# Nanobody variants against a Pelagibacterium luteolum response regulator

The target is a response regulator receiver domain-containing protein from Pelagibacterium luteolum.

Target sequence: MIRVLYVEDESLLAISVEEVMESEGYRVQLAHDGDEGLELASSFNPQIIVTDYMMPRLDGLSMVRKLREAGVTVPVIVTTAVPEESLSPELQEQYDIYLGKPFTDAEIIDALRRFNVTV

Starting nanobody, numbered sequentially along the chain: EVQLVESGGGLVQPGGSLRLSCAASGRTFSILTVGWFRQAPGQEREFVALIRWSSGRADYSDSAKGRFTISRDNAKNTVYLQMNSLKPEDTGVYFCAAISSGNLGEFYWGQGTQVTVSS

Structure prediction before any mutation:
């Protein structure tokens, strides 16, 4: 199973999207904030990260930058209601796929499938 | 689209019980998850419990564990929240929320039902 770390602080959304990904055969680990995401990135060893952007204390793209600085190179999907054109070029360097909220189950699965990840 | 109507709120003494109902209508076949949130005056809306529409598996906030039970009757398109051992801090407006497979990141909300726990 491909391992996905999903970082999302809203419980209803987090559980719903986790279920969508698991139904398609992904192994999902939830993190409910950026600090938990940092911790779980090392212990879960994800092959893909899906993260919300706007979260309190440590936002999702700052979390990714810290992971990159620590040598983590896994592909990243950012999910956010913030328009992509509003993100600075520096922020846009932190993710590989932008997925605007709201999104469909098909859209998140299509985004995951775009990465050439081997089991 | 999905519409949600809450009922069952009221005034109850500490230690008492209430059962809230959330009746869903519209495109109910697309519902993934239904949850209960509550909001006390001057406070942010907080998660209480959720249930997965298809499996019936539930999750609870720390404050709800052991006292509240979420359940569903899919034949009636209705979710229940059984609240036992009620405390004054449980006072607030209780909202039902749903998320559908075609619109992840956007919630359908009910109008809310008032629960007041007071001696």
């Amino acid at each position: 199973m491909i391992r996905v770390l999903y970082v999302e602080d809203e419980s209803l959304l987090a559980i719903s999207v986790e279920e969508v990904m698991e139904s398609e055969g992904y192994r999902v680990q939830l993190a409910h904030d950026g600090d938990e995401g940092l911790e779980l990135a090392s212990s879960f060893n994800p092959q893909i990260i899906v993260t919300d952007y706007m979260m309190p204390r440590l936002d999702g793209l700052s979390m990714v930058r810290k992971l990159r600085e620590a040598g983590v190179t896994v592909p990243v999907i950012v999910t956010t209601a913030v328009p992509e054109e509003s993100l600075s070029p520096e922020l846009q360097e932190q993710y590989d796929i932008y997925l605007g909220k709201p999104f469909t189950d098909a859209e998140i699965i299509d985004a995951l499938r775009r990465f050439n990840v081997t089991v | 689209e999905v519409q949600l109507v809450e009922s069952g709120g009221g005034l109850v003494q500490p230690g008492g019980s209430l059962r809230l109902s959330c009746a869903a209508s519209g495109r109910t076949f697309s519902i993934l998850t239904v949850g209960w949130f509550r909001q006390a005056p001057g406070q942010e809306r907080e998660f209480v419990a959720l249930i997965r529409w298809s499996s019936g598996r539930a999750d609870y906030s720390d404050s709800a564990k052991g006292r509240f039970t979420i359940s569903r009757d899919n034949a009636k398109n209705t979710v229940y929240l059984q609240m036992n051992s009620l405390k004054p801090e449980d006072t607030g407006v209780y909202f039902c929320a749903a998320i559908s497979s075609g619109n992840l990141g956007e919630f359908y909300w009910g109008q809310g039902t008032q629960v007041t726990v007071s001696s």

All structures and outcomes below are model-based predictions, and none was checked in an experiment.

## 1. A98P/L104N

In the binder's CDR3, A98 grazed target L12, while L104 lay against target V17, F103 and D105 and made a backbone hydrogen bond with F103. Computed binding fell sharply, and the starting design remained the incumbent.

The variant could not be placed reliably on the target. Asparagine probably suited the partly hydrophobic site poorly, and proline may have distorted the base of the loop, but the two effects were not separated.

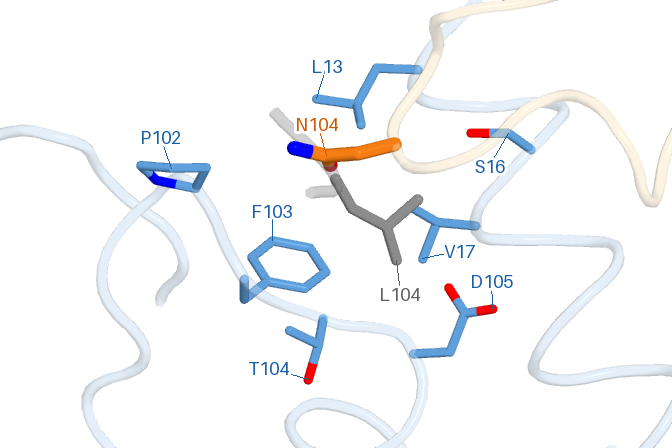
L104N near target V17, F103 and D105, with the old side chain in gray, the new one in orange and target residues in blue. Dashes in these pictures mark polar contacts in a single prediction; only those that persist from model to model count as bonds in the text.

## 2. L104Y/G105N

Binder L104, with its contacts to target V17, F103 and D105, was swapped alongside its neighbor G105, which brushed target L13 and P102. The calculation strongly disfavored the pair, so it was dropped.

No dependable complex emerged. Tyrosine may have been too bulky, or the loop may have needed glycine's backbone freedom.

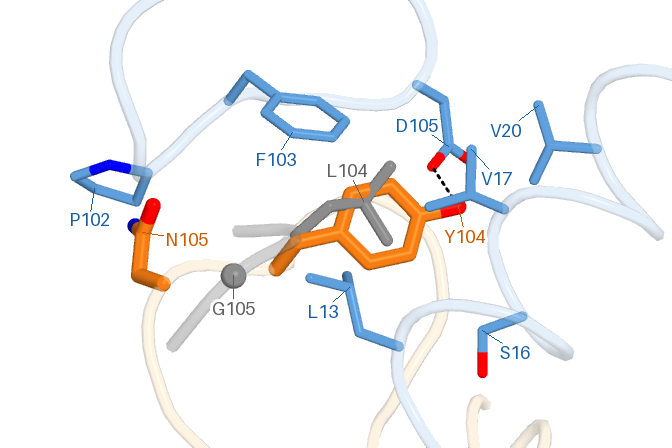
L104Y/G105N with target L13, V17, P102, F103 and D105.

## 3. N103R

N103, in CDR3, rested against P102 in a target loop. This variant was predicted to bind better and became the incumbent.

Arginine kept the proline contact. Elsewhere, binder S101 settled against target D105, and framework F47 shifted from target S11 to L12. No salt bridge appeared, so the contacts did not clearly explain the gain, though a positive charge may have suited this acidic target.

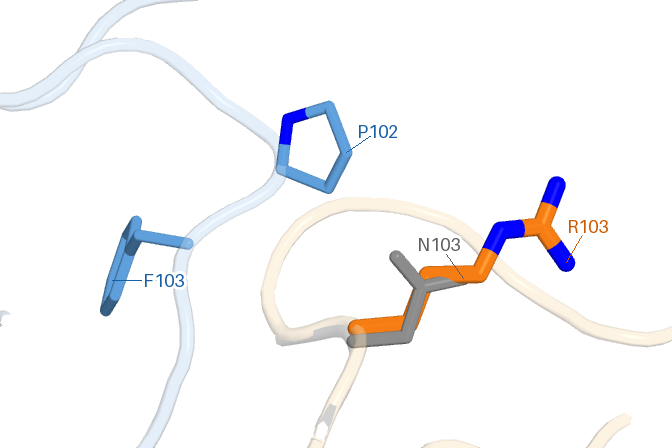
N103R beside target P102 and F103.

## 4. I99L/L104G

Both swaps fell in CDR3, where I99 touched L12 and L13 of the target helix and L104 touched target V17 and F103. Predicted binding was far worse, and the incumbent stood.

The model found no convincing binding mode. Glycine removed a hydrophobic side chain and presumably loosened the loop, although leucine's different branching at 99 could also have contributed.

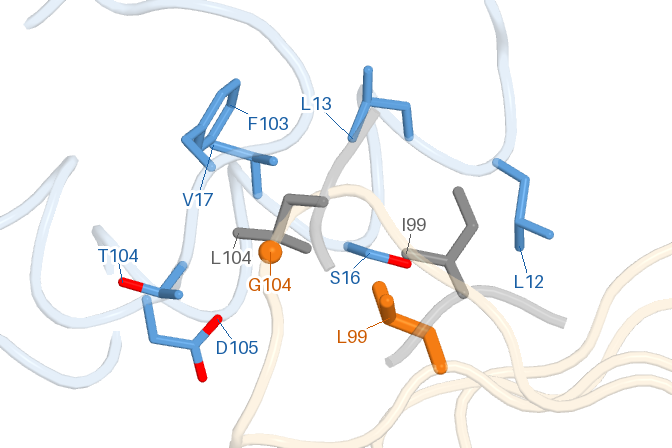
I99L/L104G among target L12, L13, V17 and F103.

## 5. L32A/G105Y

CDR1 residue L32 leaned on target S16, and binder G105 lay at the margin of target L13 and K101. The calculation came out heavily against this variant, which was set aside.

Its position on the target was uncertain. Alanine may have left a gap over the helix, or tyrosine may have crowded a spot with room only for glycine.

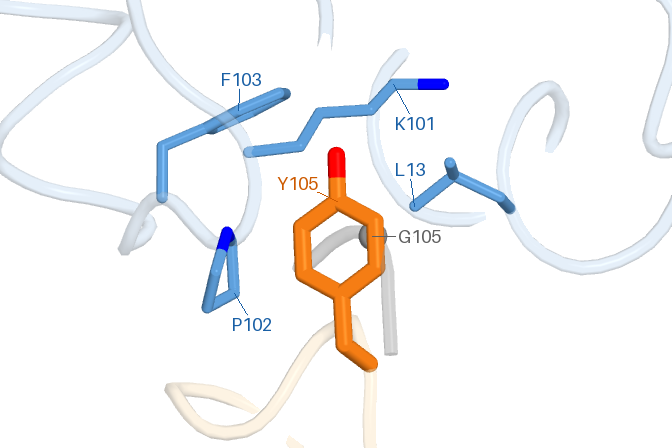
G105Y near target L13, K101, P102 and F103.

## 6. I99V/S101R

Binder I99 covered target L12 and L13, while CDR3 residue S101 sat against target D105 and shared a backbone hydrogen bond with it. Computed binding went up, and both swaps joined N103R in the incumbent.

R101 preserved the backbone bond and added a salt bridge to D105. V99 touched target L12 and S16, and CDR1 gained contacts, L32 with target V20 and T33 with target I15 and S16. The charge pair was a plausible source of the gain, but the smaller valine may also have let the helix sit closer.

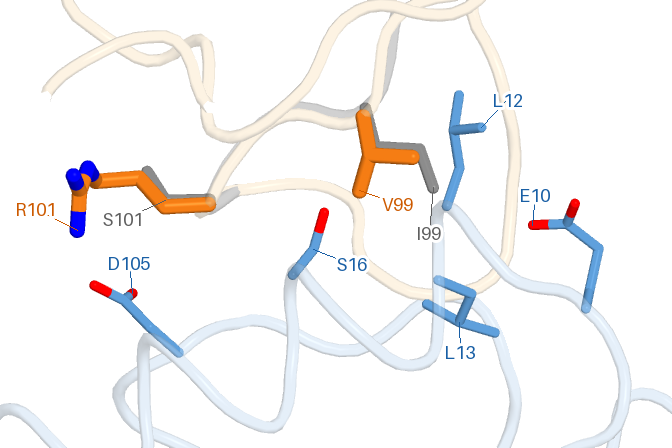
I99V/S101R with target L12, L13, S16 and D105.

## 7. S54V

S54, in CDR2, formed a hydrogen bond to E19 on the target helix. Computed binding hardly moved, and serine stayed.

Valine made no lasting target contact, and binder F47 lost its contact with target S11. The hydrogen bond apparently contributed little, as is common where water can take over.

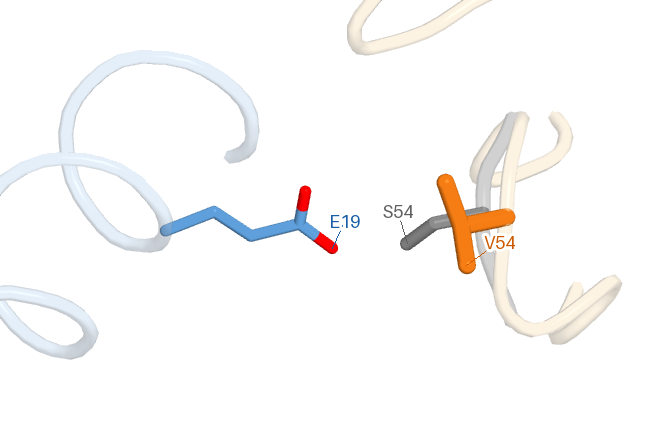
S54V next to target E19.

## 8. D59G

CDR2 residue D59 only skimmed target I15. The calculation was indifferent to the swap, leaving the incumbent in place.

Glycine had no consistent contact with the target, suggesting that the aspartate had been neither much help nor much hindrance.

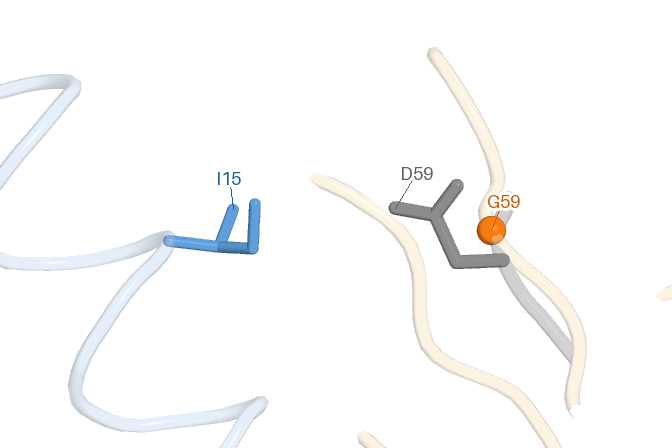
D59G near target I15.

## 9. D59Y

The same binder aspartate, at the fringe of target I15, became an aromatic residue. The variant was predicted to bind about as well as the incumbent and was not adopted.

Tyrosine did settle onto I15, and binder R52 gained salt bridges to target E18 and E22. The contacts did not explain the flat result, although exposed ion pairs often barely repay the cost of shedding water.

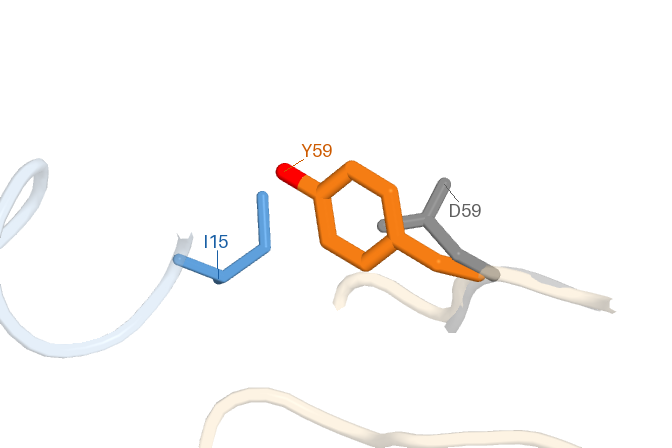
D59Y beside target I15.

## 10. R52W/R101Y

R52, in CDR2, lay against target I15, and binder R101 held target D105 through side-chain contact, a backbone bond and the salt bridge. Computed binding dropped steeply, so both arginines were retained.

W52 spread across target I15, S16 and E19. Y101 kept the backbone bond and stayed against D105, but the salt bridge was gone, as were the CDR1 contacts gained in variant 6. Losing positive charge probably hurt, and tryptophan may also have shifted the fit.

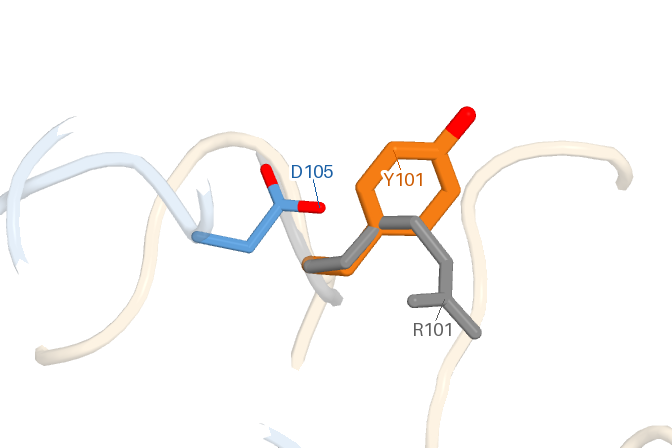
R101Y at target D105.

## 11. G102D/E106Y

In CDR3, G102 lightly touched target F103 and T104, and E106 rested on target P102. The calculation favored this pair, and it was carried forward as the new incumbent.

D102 remained just as peripheral, and Y106 only grazed P102, so the contacts offered no explanation. Net charge was unchanged. A better-organized loop was one possibility, but neither swap could be credited alone.

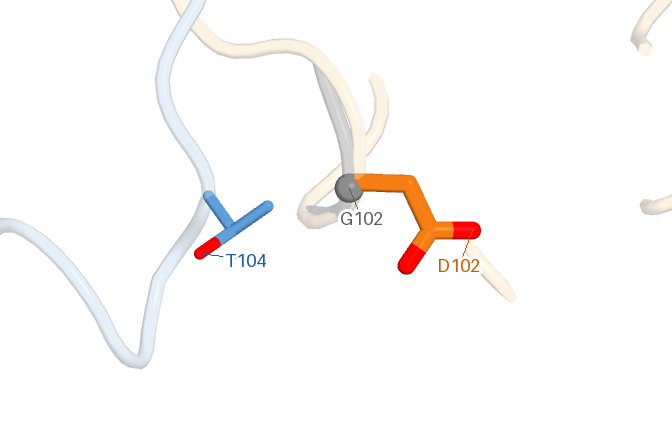
G102D near target T104.

## 12. L32F

Binder L32 fitted against S16 and V20 on the target helix. With phenylalanine there, the nanobody was predicted to bind much worse, and leucine was kept.

F32 held no stable contact with the target. Binder T33 and V99 also lost packing against target S16, and new contacts elsewhere, including binder L104 with that serine, did not compensate. The rigid ring probably could not fit where leucine had.

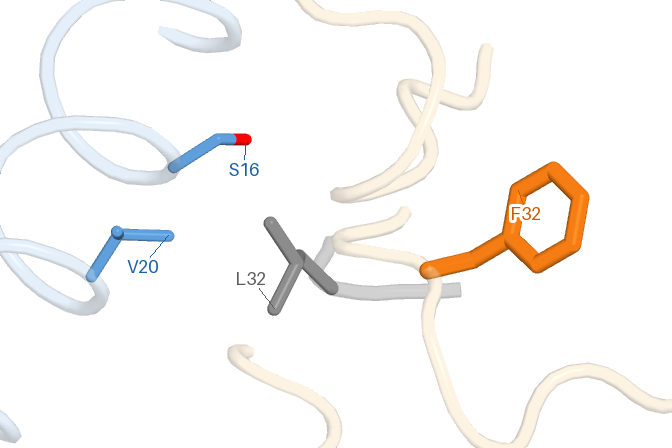
L32F with target S16 and V20.

## 13. R101P

This swap changed only binder R101, the salt-bridge and backbone partner of target D105. Computed binding went down by a large margin, and the incumbent was unchanged.

Proline still touched D105 and kept a backbone hydrogen bond in the model, but it could not pair with the charge. Binder R52 gained contact with target E19. The result supported a role for the salt bridge, though proline's backbone constraints may have added to the loss.

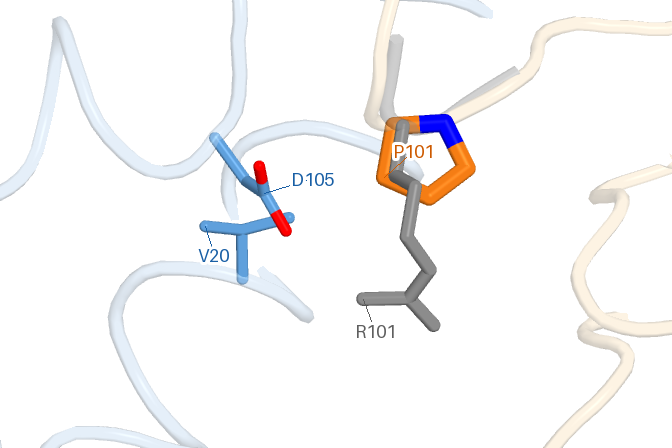
R101P with target V20 and D105.

## 14. G105I/F107V

Binder G105 sat just within reach of target L13 and K101, while F107, also in CDR3, lay over target E10 and L13. The variant was strongly disfavored by the calculation and discarded.

No trustworthy complex was predicted. A branched side chain at 105 may have strained the loop, while valine at 107 offered much less surface to cover L13.

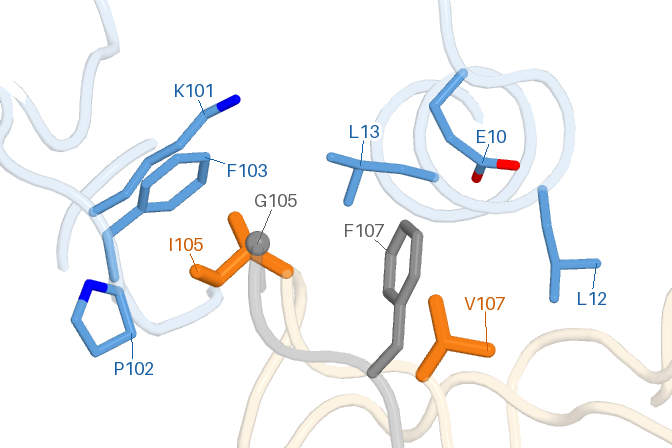
G105I/F107V among target E10, L13, K101 and P102.

## 15. G35R/R101Y

G35, at the end of CDR1, made glancing contact with target L12, and binder R101 was paired with target D105. Predicted binding was much poorer, and neither swap was kept.

The model could not settle on a placement. Tyrosine could not form the salt bridge, and arginine at 35 probably forced a large, charged group into the hydrophobic space around target L12.

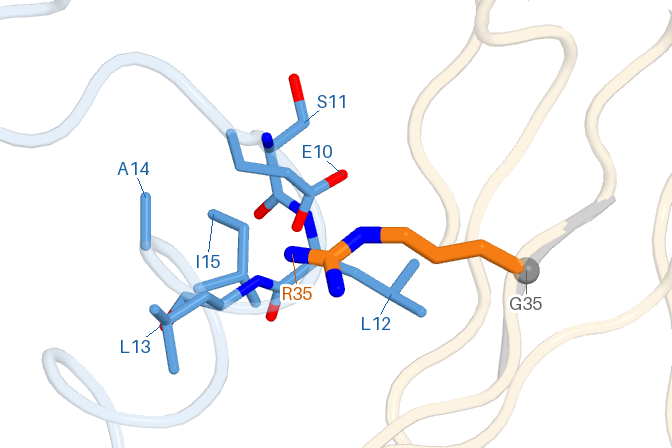
G35R, laid onto the earlier design's pose, near target S11, L12, L13 and I15.

## 16. S54R

Binder S54, hydrogen-bonded to target E19, was exchanged for a positively charged residue. Computed binding stayed level, and the incumbent was retained.

Arginine formed no persistent contact despite the nearby glutamate. As with valine, the position seemed to matter little, and proximity to an acid did not guarantee a salt bridge.

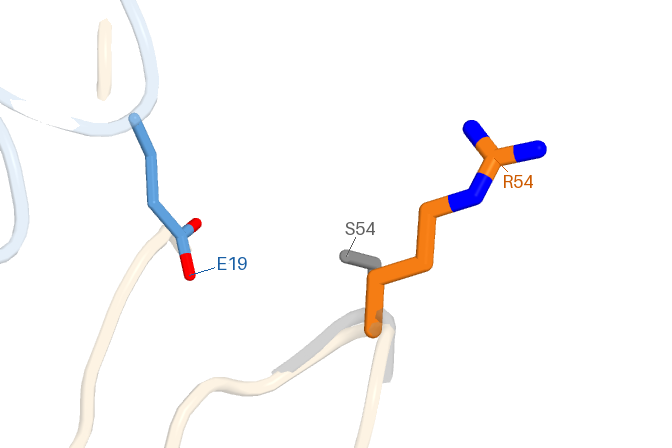
S54R near target E19.

## 17. D102N/F107V

Binder D102 brushed target F103 and T104, and binder F107 covered target E10 and L13. This variant was predicted to bind worse and was not taken forward.

N102 made the same faint contacts as aspartate. V107 only skimmed target E10 and L12, while binder V99 picked up target L13. Losing the aromatic ring was the more visible change, but the lost charge at 102 could also have mattered.

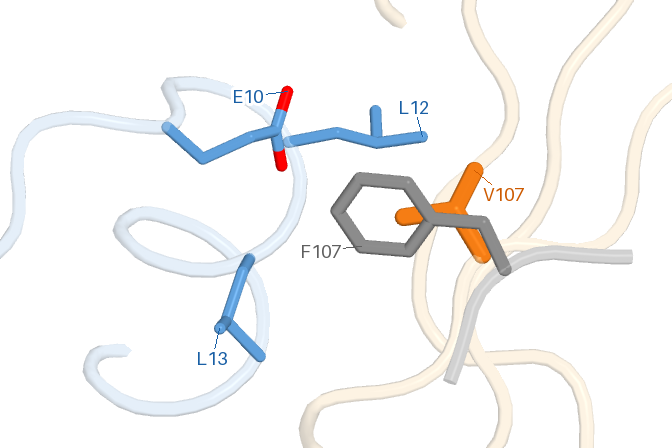
F107V with target E10, L12 and L13.

## What the predictions favor

The best design was variant 11, which carried I99V/S101R/G102D/N103R/E106Y. It had a confidently modelled interface and was predicted to bind far better than the starting nanobody.

Final sequence: EVQLVESGGGLVQPGGSLRLSCAASGRTFSILTVGWFRQAPGQEREFVALIRWSSGRADYSDSAKGRFTISRDNAKNTVYLQMNSLKPEDTGVYFCAAVSRDRLGYFYWGQGTQVTVSS

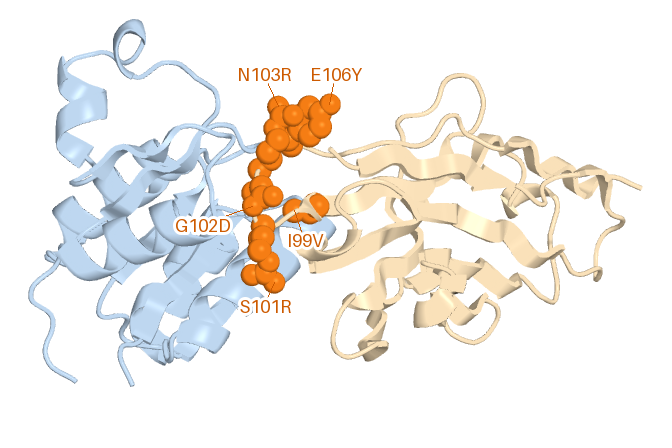
The final complex, with the target in pale blue, the binder in pale orange and side chains that differ from the start as orange spheres.

The predictions favored largely hydrophobic cover for the target helix. Binder F37, L50 and V99 surrounded target L12, F107 covered L13, L104 met V17, and L32 reached S16 and V20. Binder T33 hydrogen-bonded to target S16 and joined L50 and R52 against I15. Shape appeared to count, since phenylalanine could not replace leucine at binder position 32.

Along the target's F103 to D105 stretch, the favored arrangement was backbone hydrogen bonding from binder residues 101 and 104, with arginine at 101 pairing with the aspartate. Arginine was also preferred at binder 103, and D102 with Y106 as a pair, for less clear reasons. Binder positions 54 and 59 tolerated the swaps tried but offered no gain.

The changes to avoid, by these calculations, were removing binder R101 and putting a bulky ring at 32. Replacing binder G35, R52, L104, G105 or F107 also looked risky, although each was changed only alongside another swap.